The starting design is a helical minibinder of 85 residues, modelled against a TIGR01244 family phosphatase from Alphaproteobacteria.

Target sequence: MNIRQITDTFAVAPQIGYKDMDRLARAGFTTIINNRPDGEEASQPTSAALAKAAKKAGLTYHHIPIRPGRATAEDKARFRDILENADGPVLAFCRSGMRAHSLYRSATRGPGLFSRLFAKLSGRKN

Starting binder sequence: EDILEKLILAAEIVAEEAEEEEIEELGEDMYEVIQDNPELFDRVVEAFAREYGIDSEDEIIDHEDEIYEWFMDNIIERLKEAMEQ

Here is the predicted structure of the unmutated complex.
């Protein structure tokens, strides 16, 4: 299990398994966010199975499935709300951790230069 | 009109006055916007697919990390060239 620490209280990881939940709880995590849609790989555990394992380990579990390039404002708001209300460190995962990390940046940072420029250009082009 | 090309041009202008260590962050900031906007993401995916002969959206999930690395390699090269101009 390959955890990347982003801040003192937030980390990302590639796909985790139901057997990882006890280890995550012992490491001090309180909250798991699954950013991966069910069915991306044949061997992938379902969100329901992971939620059940998280509950048994005493972890709070959320599923915010994100397809690459398809995160919505609602997804970001949900993610931010979970971070703000978490009782301790949060681990978010997807296939590689990249979607989870990108969602974290987007949910916790204000609009940057390129976000503002895109809004202007797309409004003009639409 | 190609919004992605305009964003790349803007990034190159910013890079002209950037330090080398800022180039990677600039590319990451750009990719964040691409991932948040389907029309931009789809343009990047199309370019990747054309270069590597990938023909279906079903295969894109399998290449998520490769698309990111490919874009970052290309954009960092362009931004470094702009910085050195």
């Amino acid at each position: 299990m390959n955890i990347r620490q982003i801040t003192d209280t937030f980390a990302v990881a590639p796909q985790i398994g139901y057997k990882d939940m006890d280890r995550l709880a012992r490491a001090g995590f309180t909250t798991i966010i699954n950013n991966r849609p069910d069915g991306e790989e044949a061997s992938q555990p379902t969100s329901a199975a992971l939620a059940k394992a998280a509950k048994k380990a005493g972890l709070t579990y959320h599923h915010i499935p994100i397809r690459p390039g398809r995160a919505t404002a609602e997804d970001k708001a949900r993610f931010r709300d979970i971070l703000e209300n978490a009782d301790g460190p949060v681990l978010a995962f997807c296939r590689s951790g990249m979607r989870a990390h990108s969602l974290y940046r987007s949910a916790t940072r204000g609009p940057g230069l390129f976000s503002r420029l895109f809004a202007k250009l797309s409004g003009r082009k639409n | 009109e190609d919004i992605l090309e305009k964003l790349i041009l803007a990034a190159e202008i910013v890079a002209e006055e950037a330090e080398e260590e800022e180039i990677e962050e600039l590319g990451e900031d750009m990719y964040e916007v691409i991932q948040d906007n389907p029309e931009l993401f789809d343009r990047v995916v199309e370019a990747f697919a054309r270069e590597y002969g990938i023909d279906s959206e079903d295969e894109i999930i399998d290449h998520e990390d490769e698309i990111y690395e490919w874009f970052m390699d290309n954009i960092i090269e362009r931004l470094k060239e702009a910085m050195e101009q």

Binder helices 1 and 2 enclose a hydrophobic target helix bearing Phe114, Leu117, Phe118 and Leu121. Helix 2 also presents acidic side chains to the target's Lys76, Arg105 and Arg109. Helix 3 meets the target loop from Pro68 to Arg70, and helix 4 reaches Ser96, Met98 and Arg99.

All structures and binding effects described here come from computation and remain to be confirmed by experiment. Each candidate modifies the working design, the best so far, and is compared with it. Substituted residues belong to the binder, and the partners they touch belong to the target.

## Candidate 1: Asp42→Glu

Asp42, in helix 3, forms a salt bridge with Arg70. Lengthening it to glutamate reduces predicted binding, and the starting design is retained. The variant cannot be placed confidently on the target, so its contacts offer no explanation, although preserving the charge appears insufficient.

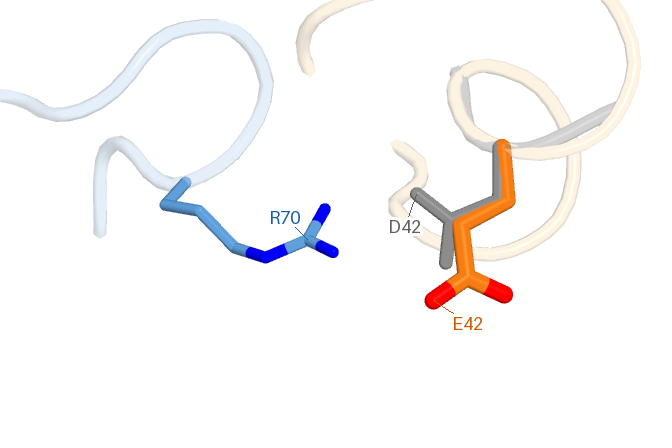
Asp42→Glu overlaid on the earlier design's pose near Arg70, with the old side chain gray, the new one orange and target residues blue. These views use one predicted model apiece and draw its polar contacts as dashes; the text counts only contacts that most of the models share.

## Candidate 2: Phe41→Tyr

Phe41, also in helix 3, rests against Pro68 and Gly69. Predicted binding is improved with tyrosine, which enters the working design. The ring keeps the same partners, while the binder's Lys6 gains a hydrogen bond to the backbone of target Leu121. The added hydroxyl may suit the exposed loop, but no new local contact accounts for the gain.

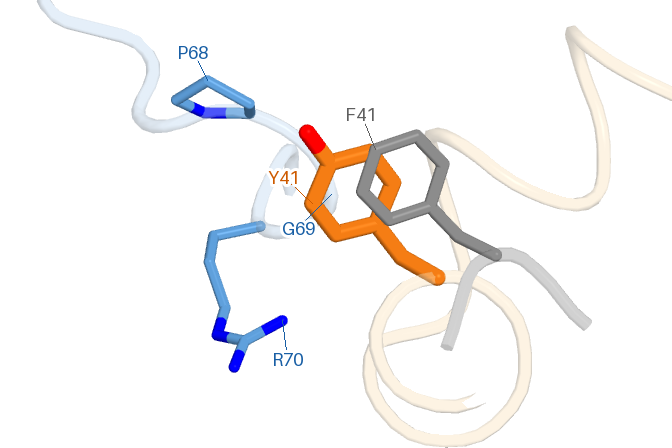
Phe41→Tyr beside target Pro68, Gly69 and Arg70.

## Candidate 3: Lys6→Arg

In helix 1, Lys6 lies against Leu121 and Ser122 and hydrogen-bonds to the Leu121 backbone. Arginine is expected to hurt binding severely and is not adopted. No reliable binding arrangement emerges, leaving the cause uncertain; the broader guanidinium group may fit poorly where the lysine tip sits.

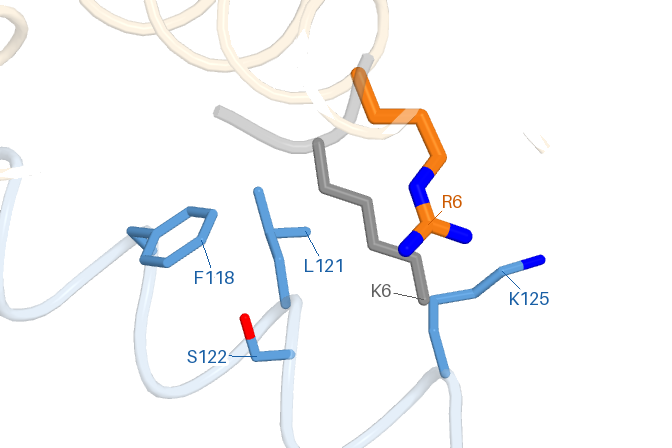
Lys6→Arg with target Phe118, Leu121, Ser122 and Lys125.

## Candidate 4: Asp29→Glu and Glu32→Asp

These substitutions exchange acids in helix 2. Asp29 pairs with Arg105 and Arg109 and touches Phe114. Glu32 contacts Arg105 and Ser106, forming a salt bridge with the former and a hydrogen bond to the backbone of the latter.

Together they greatly improve predicted binding, and both are carried forward. Glu29 lies against Arg109 and Phe114 without salt bridges, while Asp32 engages both arginines and hydrogen-bonds to Ser102. The binder's Gln35 also gains a backbone-to-backbone hydrogen bond with target Ala71. The shorter acid may let the helix seat more closely, but this candidate cannot separate the two contributions.

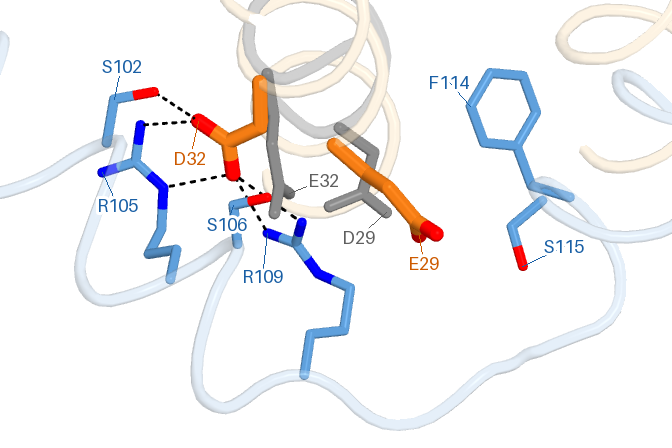
Asp29→Glu and Glu32→Asp among target Ser102, Arg105, Ser106, Arg109, Phe114 and Ser115.

## Candidate 5: Val33→Phe

Val33, in helix 2, sits against Phe118. With phenylalanine, predicted binding falls sharply, so valine stays. The new ring contacts Phe114 instead, and the binder's Lys6 loses its hold on target Leu121 and Ser122. The extra bulk probably displaces the hydrophobic target helix.

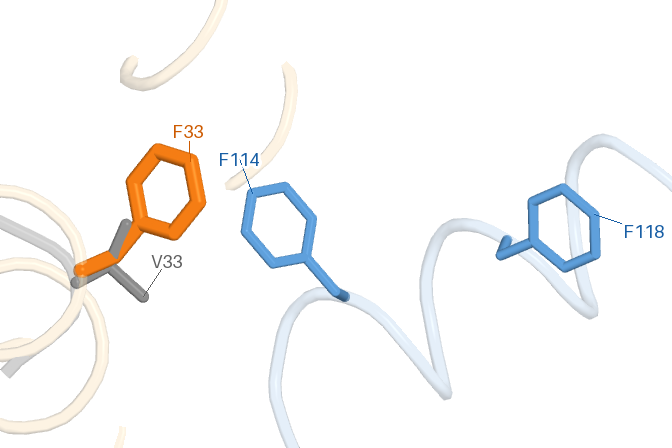
Val33→Phe near target Phe114 and Phe118.

## Candidate 6: Ala10→Phe

Ala10, in helix 1, nestles among Phe114, Leu117 and Phe118. Phenylalanine greatly reduces predicted binding and is discarded. It leaves those partners for Leu121, and the hydrogen bond from binder Lys6 disappears. A small side chain likely permits a close approach of the helices that a large ring prevents.

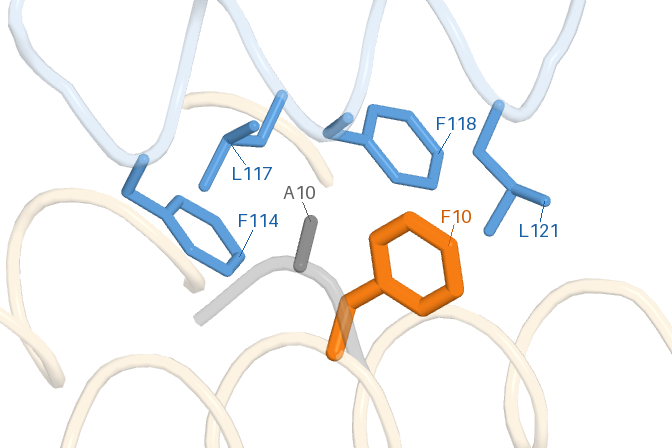
Ala10→Phe with target Phe114, Leu117, Phe118 and Leu121.

## Candidate 7: Asp36→Phe

Asp36, in helix 2, makes a salt bridge with Lys76 and a hydrogen bond to Ser106. Phenylalanine is expected to help binding and joins the working design. Its ring covers Ala71, Thr72, Lys76 and Ser106. Burying the nonpolar parts of these residues plausibly outweighs the lost polar interactions, which compete with water.

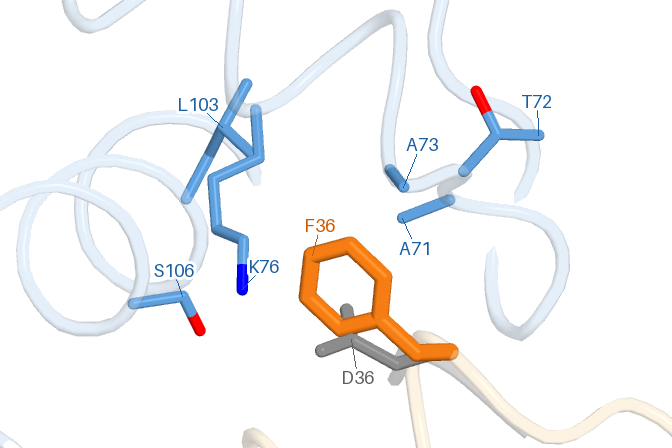
Asp36→Phe among target Ala71, Thr72, Ala73, Lys76, Leu103 and Ser106.

## Candidate 8: Ile34→Ser

Ile34, in helix 2, only grazes Gly69. Serine leaves predicted binding essentially unchanged, and isoleucine is kept. The contact remains marginal, suggesting that this side chain contributes little to the interface.

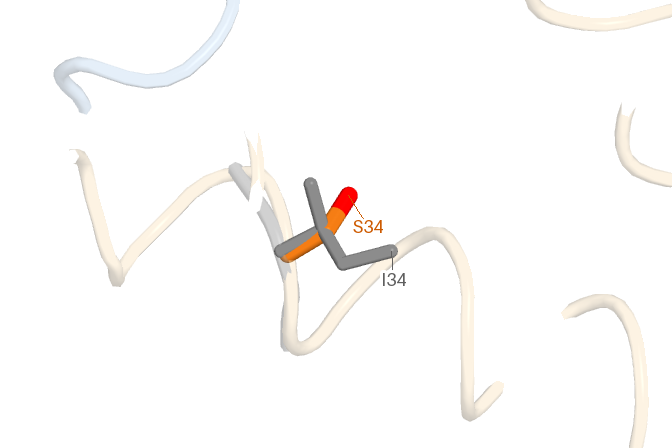
Ile34→Ser, with no target residue near enough to be drawn.

## Candidate 9: Asp65→Arg

Asp65, in helix 4, hydrogen-bonds to Ser96. Reversing its charge has no clear effect on predicted binding, and the working design stands. Arg65 leans on Met98 instead, so the original hydrogen bond appears dispensable.

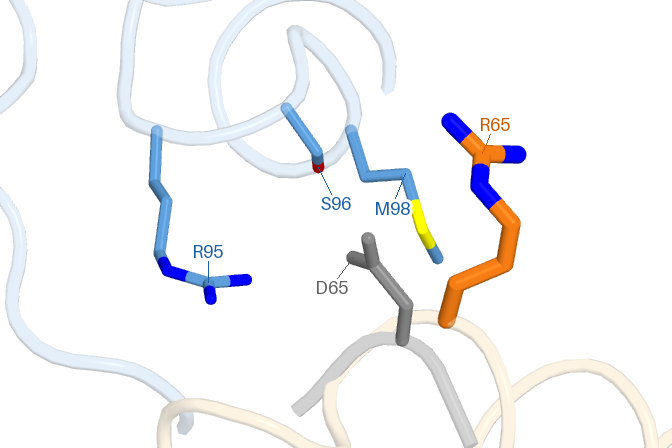
Asp65→Arg near target Arg95, Ser96 and Met98.

## Candidate 10: Ala10→Pro and Tyr31→Ile

Ala10 contacts Phe114, Leu117 and Phe118, whereas Tyr31, in helix 2, just brushes Met98. Predicted binding is reduced by the pair, and neither is kept. Pro10 retains alanine's partners and adds Leu121, while Ile31 scarcely reaches Ser102 and Arg105. Binder Ile3, Lys6 and Leu9 each lose packing against the target helix. Proline lacks a backbone amide hydrogen and may distort helix 1, though either substitution could be responsible.

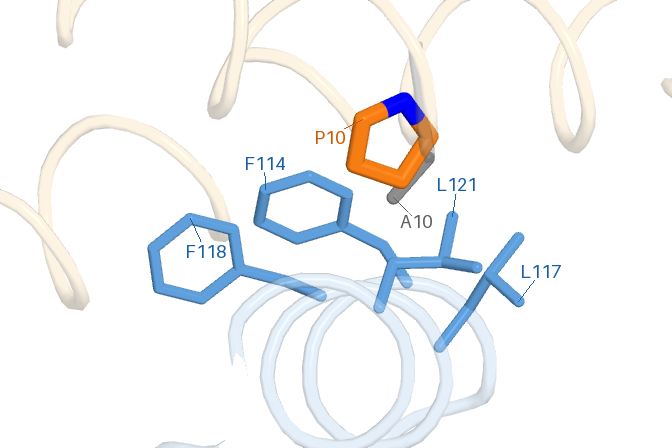
Ala10→Pro with target Phe114, Leu117, Phe118 and Leu121.

## Candidate 11: Ile13→Leu

Ile13, in helix 1, touches Leu117. Predicted binding is about the same with leucine, which is not carried forward. The contact persists, so either branching pattern seems to serve.

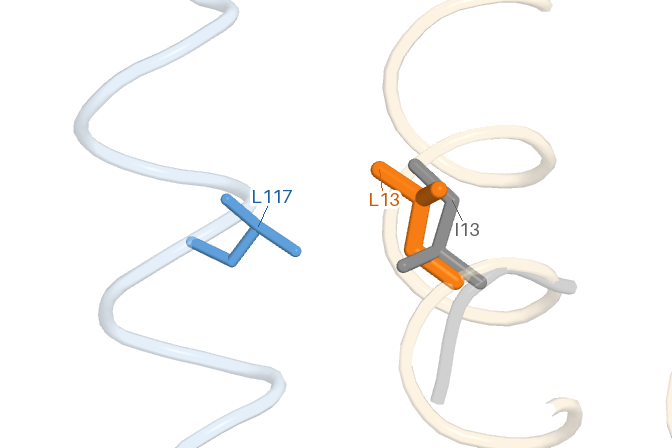
Ile13→Leu beside target Leu117.

## Candidate 12: Asp32→Glu

This substitution restores the starting residue at position 32, where aspartate hydrogen-bonds to Ser102 and pairs with Arg105 and Arg109. The reversal reduces predicted binding, so Asp32 remains. Glutamate keeps only Arg105, and new salt bridges from binder Glu25 to both arginines evidently do not compensate. The shorter acid probably fits better between the target's serine and arginines, supporting a role for Asp32 in the gain of candidate 4.

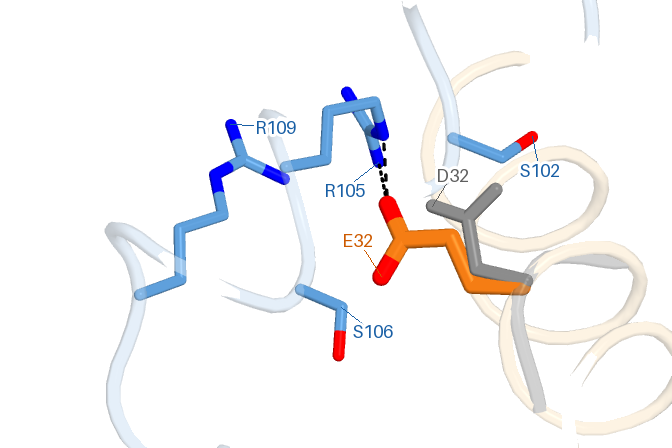
Asp32→Glu among target Ser102, Arg105, Ser106 and Arg109.

## Candidate 13: Glu64→Arg

Glu64, in helix 4, lies against Pro68, Met98 and Arg99 and forms a salt bridge with Arg99. A large drop in predicted binding follows the substitution, which is rejected. Arg64 finds a salt bridge with the target's Glu40 but brings positive charge close to Arg95 and Arg99. Repulsion and the loss of the original contacts likely dominate.

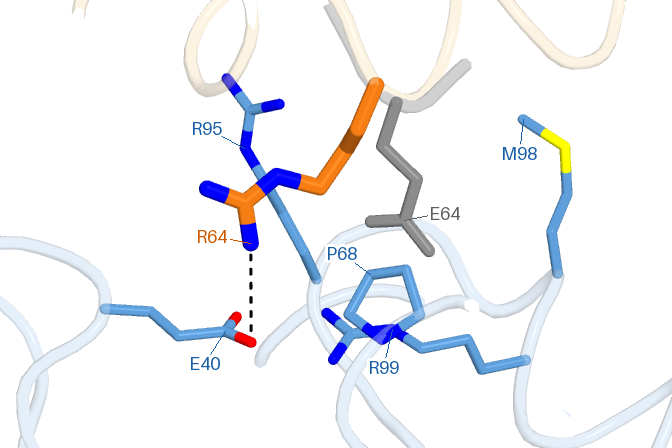
Glu64→Arg with target Glu40, Pro68, Arg95, Met98 and Arg99.

## Candidate 14: Leu7→Met

Leu7, in helix 1, contacts Phe114 and Phe118. Methionine makes little difference to predicted binding, and leucine is retained. The flexible hydrophobic chain reaches the same rings. Elsewhere, binder Glu29 gains hydrogen bonds to target Gly112 and Ser115, while binder Asp32 loses its salt bridge to Arg109, with no apparent net effect.

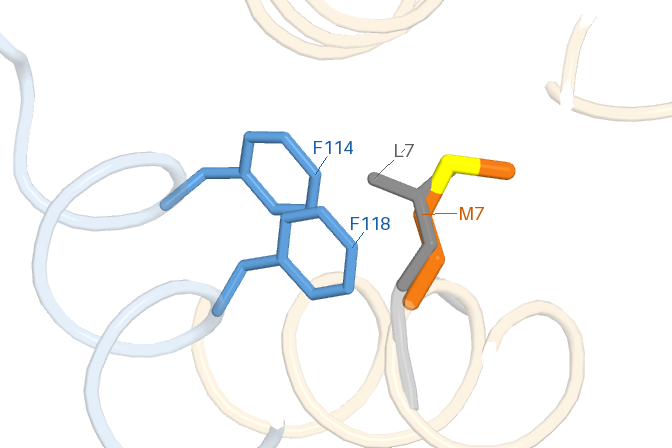
Leu7→Met against target Phe114 and Phe118.

## Candidate 15: Glu28→Trp

Glu28, in helix 2, rests on Arg105 and forms a salt bridge with it. Tryptophan is expected to hurt binding and is set aside. The indole still touches Arg105 but cannot offset its charge, which probably makes an acid the better partner.

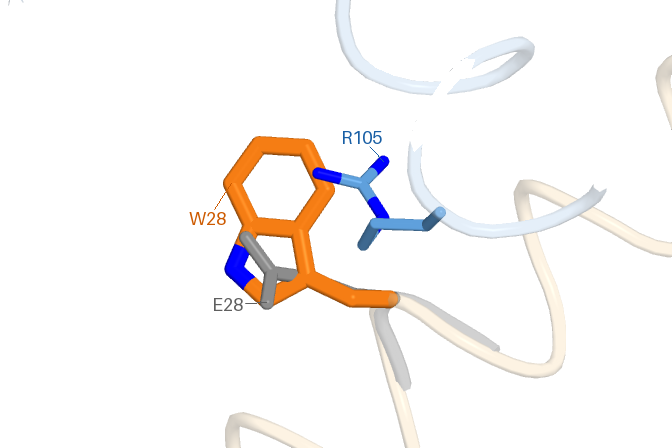
Glu28→Trp beside target Arg105.

## Candidate 16: Asp65→Ser

Asp65, the hydrogen-bond partner of Ser96, is here shortened to serine. Predicted binding is effectively unchanged, and aspartate stays. Ser65 makes only glancing contact with Ser96 and Met98, again suggesting that little depends on the hydrogen bond.

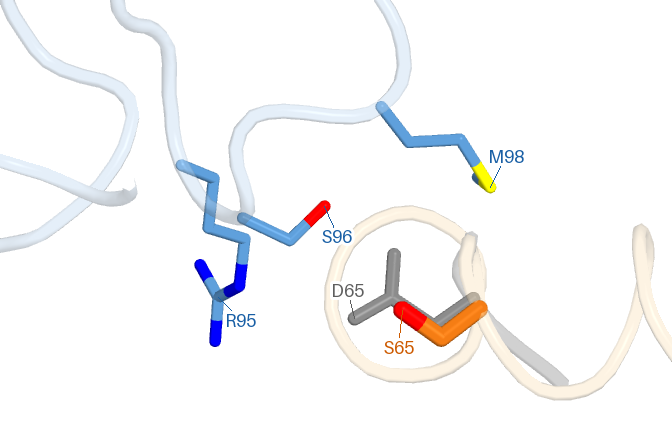
Asp65→Ser near target Arg95, Ser96 and Met98.

## Candidate 17: Asp62→Ser and Asp65→Arg

In helix 4, Asp62 lies at the fringe of Arg95, and Asp65 hydrogen-bonds to Ser96. Replacing both leaves predicted binding much as it was, so neither substitution is adopted. Ser62 remains peripheral, and Arg65 again rests on Met98. Unlike Glu64, these neighboring acids appear to add little.

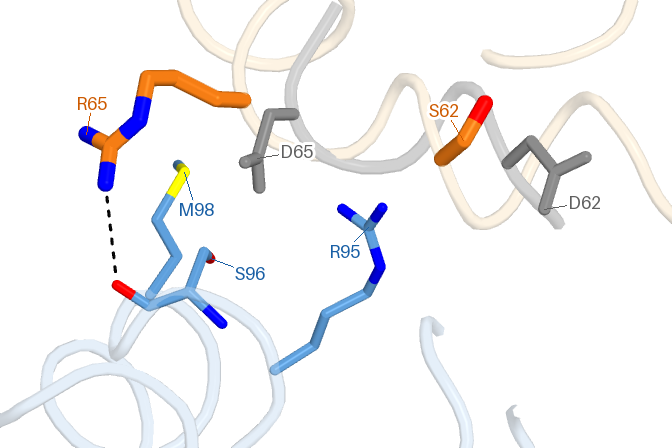
Asp62→Ser and Asp65→Arg with target Arg95, Ser96 and Met98.

## Candidate 18: Leu9→Met

Leu9, in helix 1, lies against Leu121. Predicted binding holds steady with methionine, and the working design is left as it is. Met9 preserves the contact, consistent with a position that accepts similarly sized hydrophobic chains.

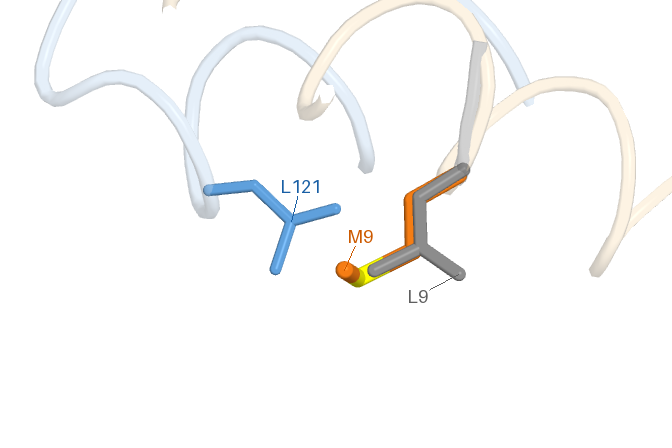
Leu9→Met beside target Leu121.

## The final design

The best design overall is candidate 7, which carries Asp29→Glu, Glu32→Asp, Asp36→Phe and Phe41→Tyr. Its predicted binding is greatly improved over the start, and its interface is modelled with confidence.

Final binder sequence: EDILEKLILAAEIVAEEAEEEEIEELGEEMYDVIQFNPELYDRVVEAFAREYGIDSEDEIIDHEDEIYEWFMDNIIERLKEAMEQ

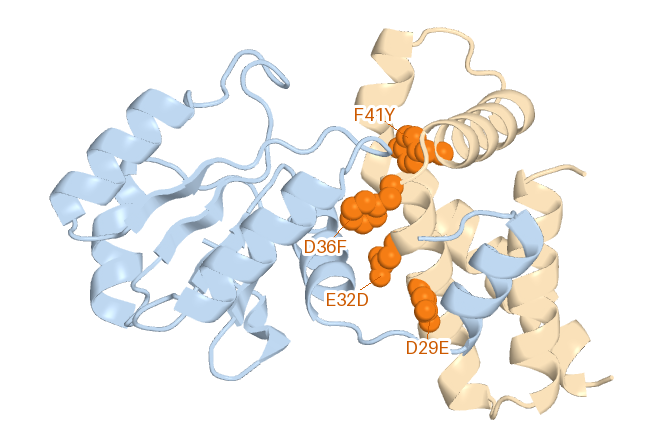
The final complex, with the target pale blue, the binder pale orange and side chains that differ from the start shown as orange spheres.

## What the predictions favor

Around the target's Phe114, Leu117, Phe118 and Leu121, the predictions favor a close hydrophobic fit, with compact Ala10 and Val33 on the binder and lysine at position 6. Binder positions 7, 9 and 13 tolerate conservative hydrophobic replacements.

At the target's arginines, they favor precisely placed binder acids: Glu28 and the short Asp32 at Arg105, Asp42 at Arg70, and Glu64 at Arg99. Glu29 accompanies these, although its own contribution is untested. Aromatic rings are preferred at binder position 36, where phenylalanine covers the target patch around Ala71 and Lys76, and at position 41, where tyrosine meets Pro68 and Gly69. Binder positions 34, 62 and 65 appear permissive.

The predictions argue against large rings at binder positions 10 and 33, arginine at 6 or 64, longer acids at 32 or 42, and tryptophan at 28. Proline at position 10 is also suspect, though it is never tested alone.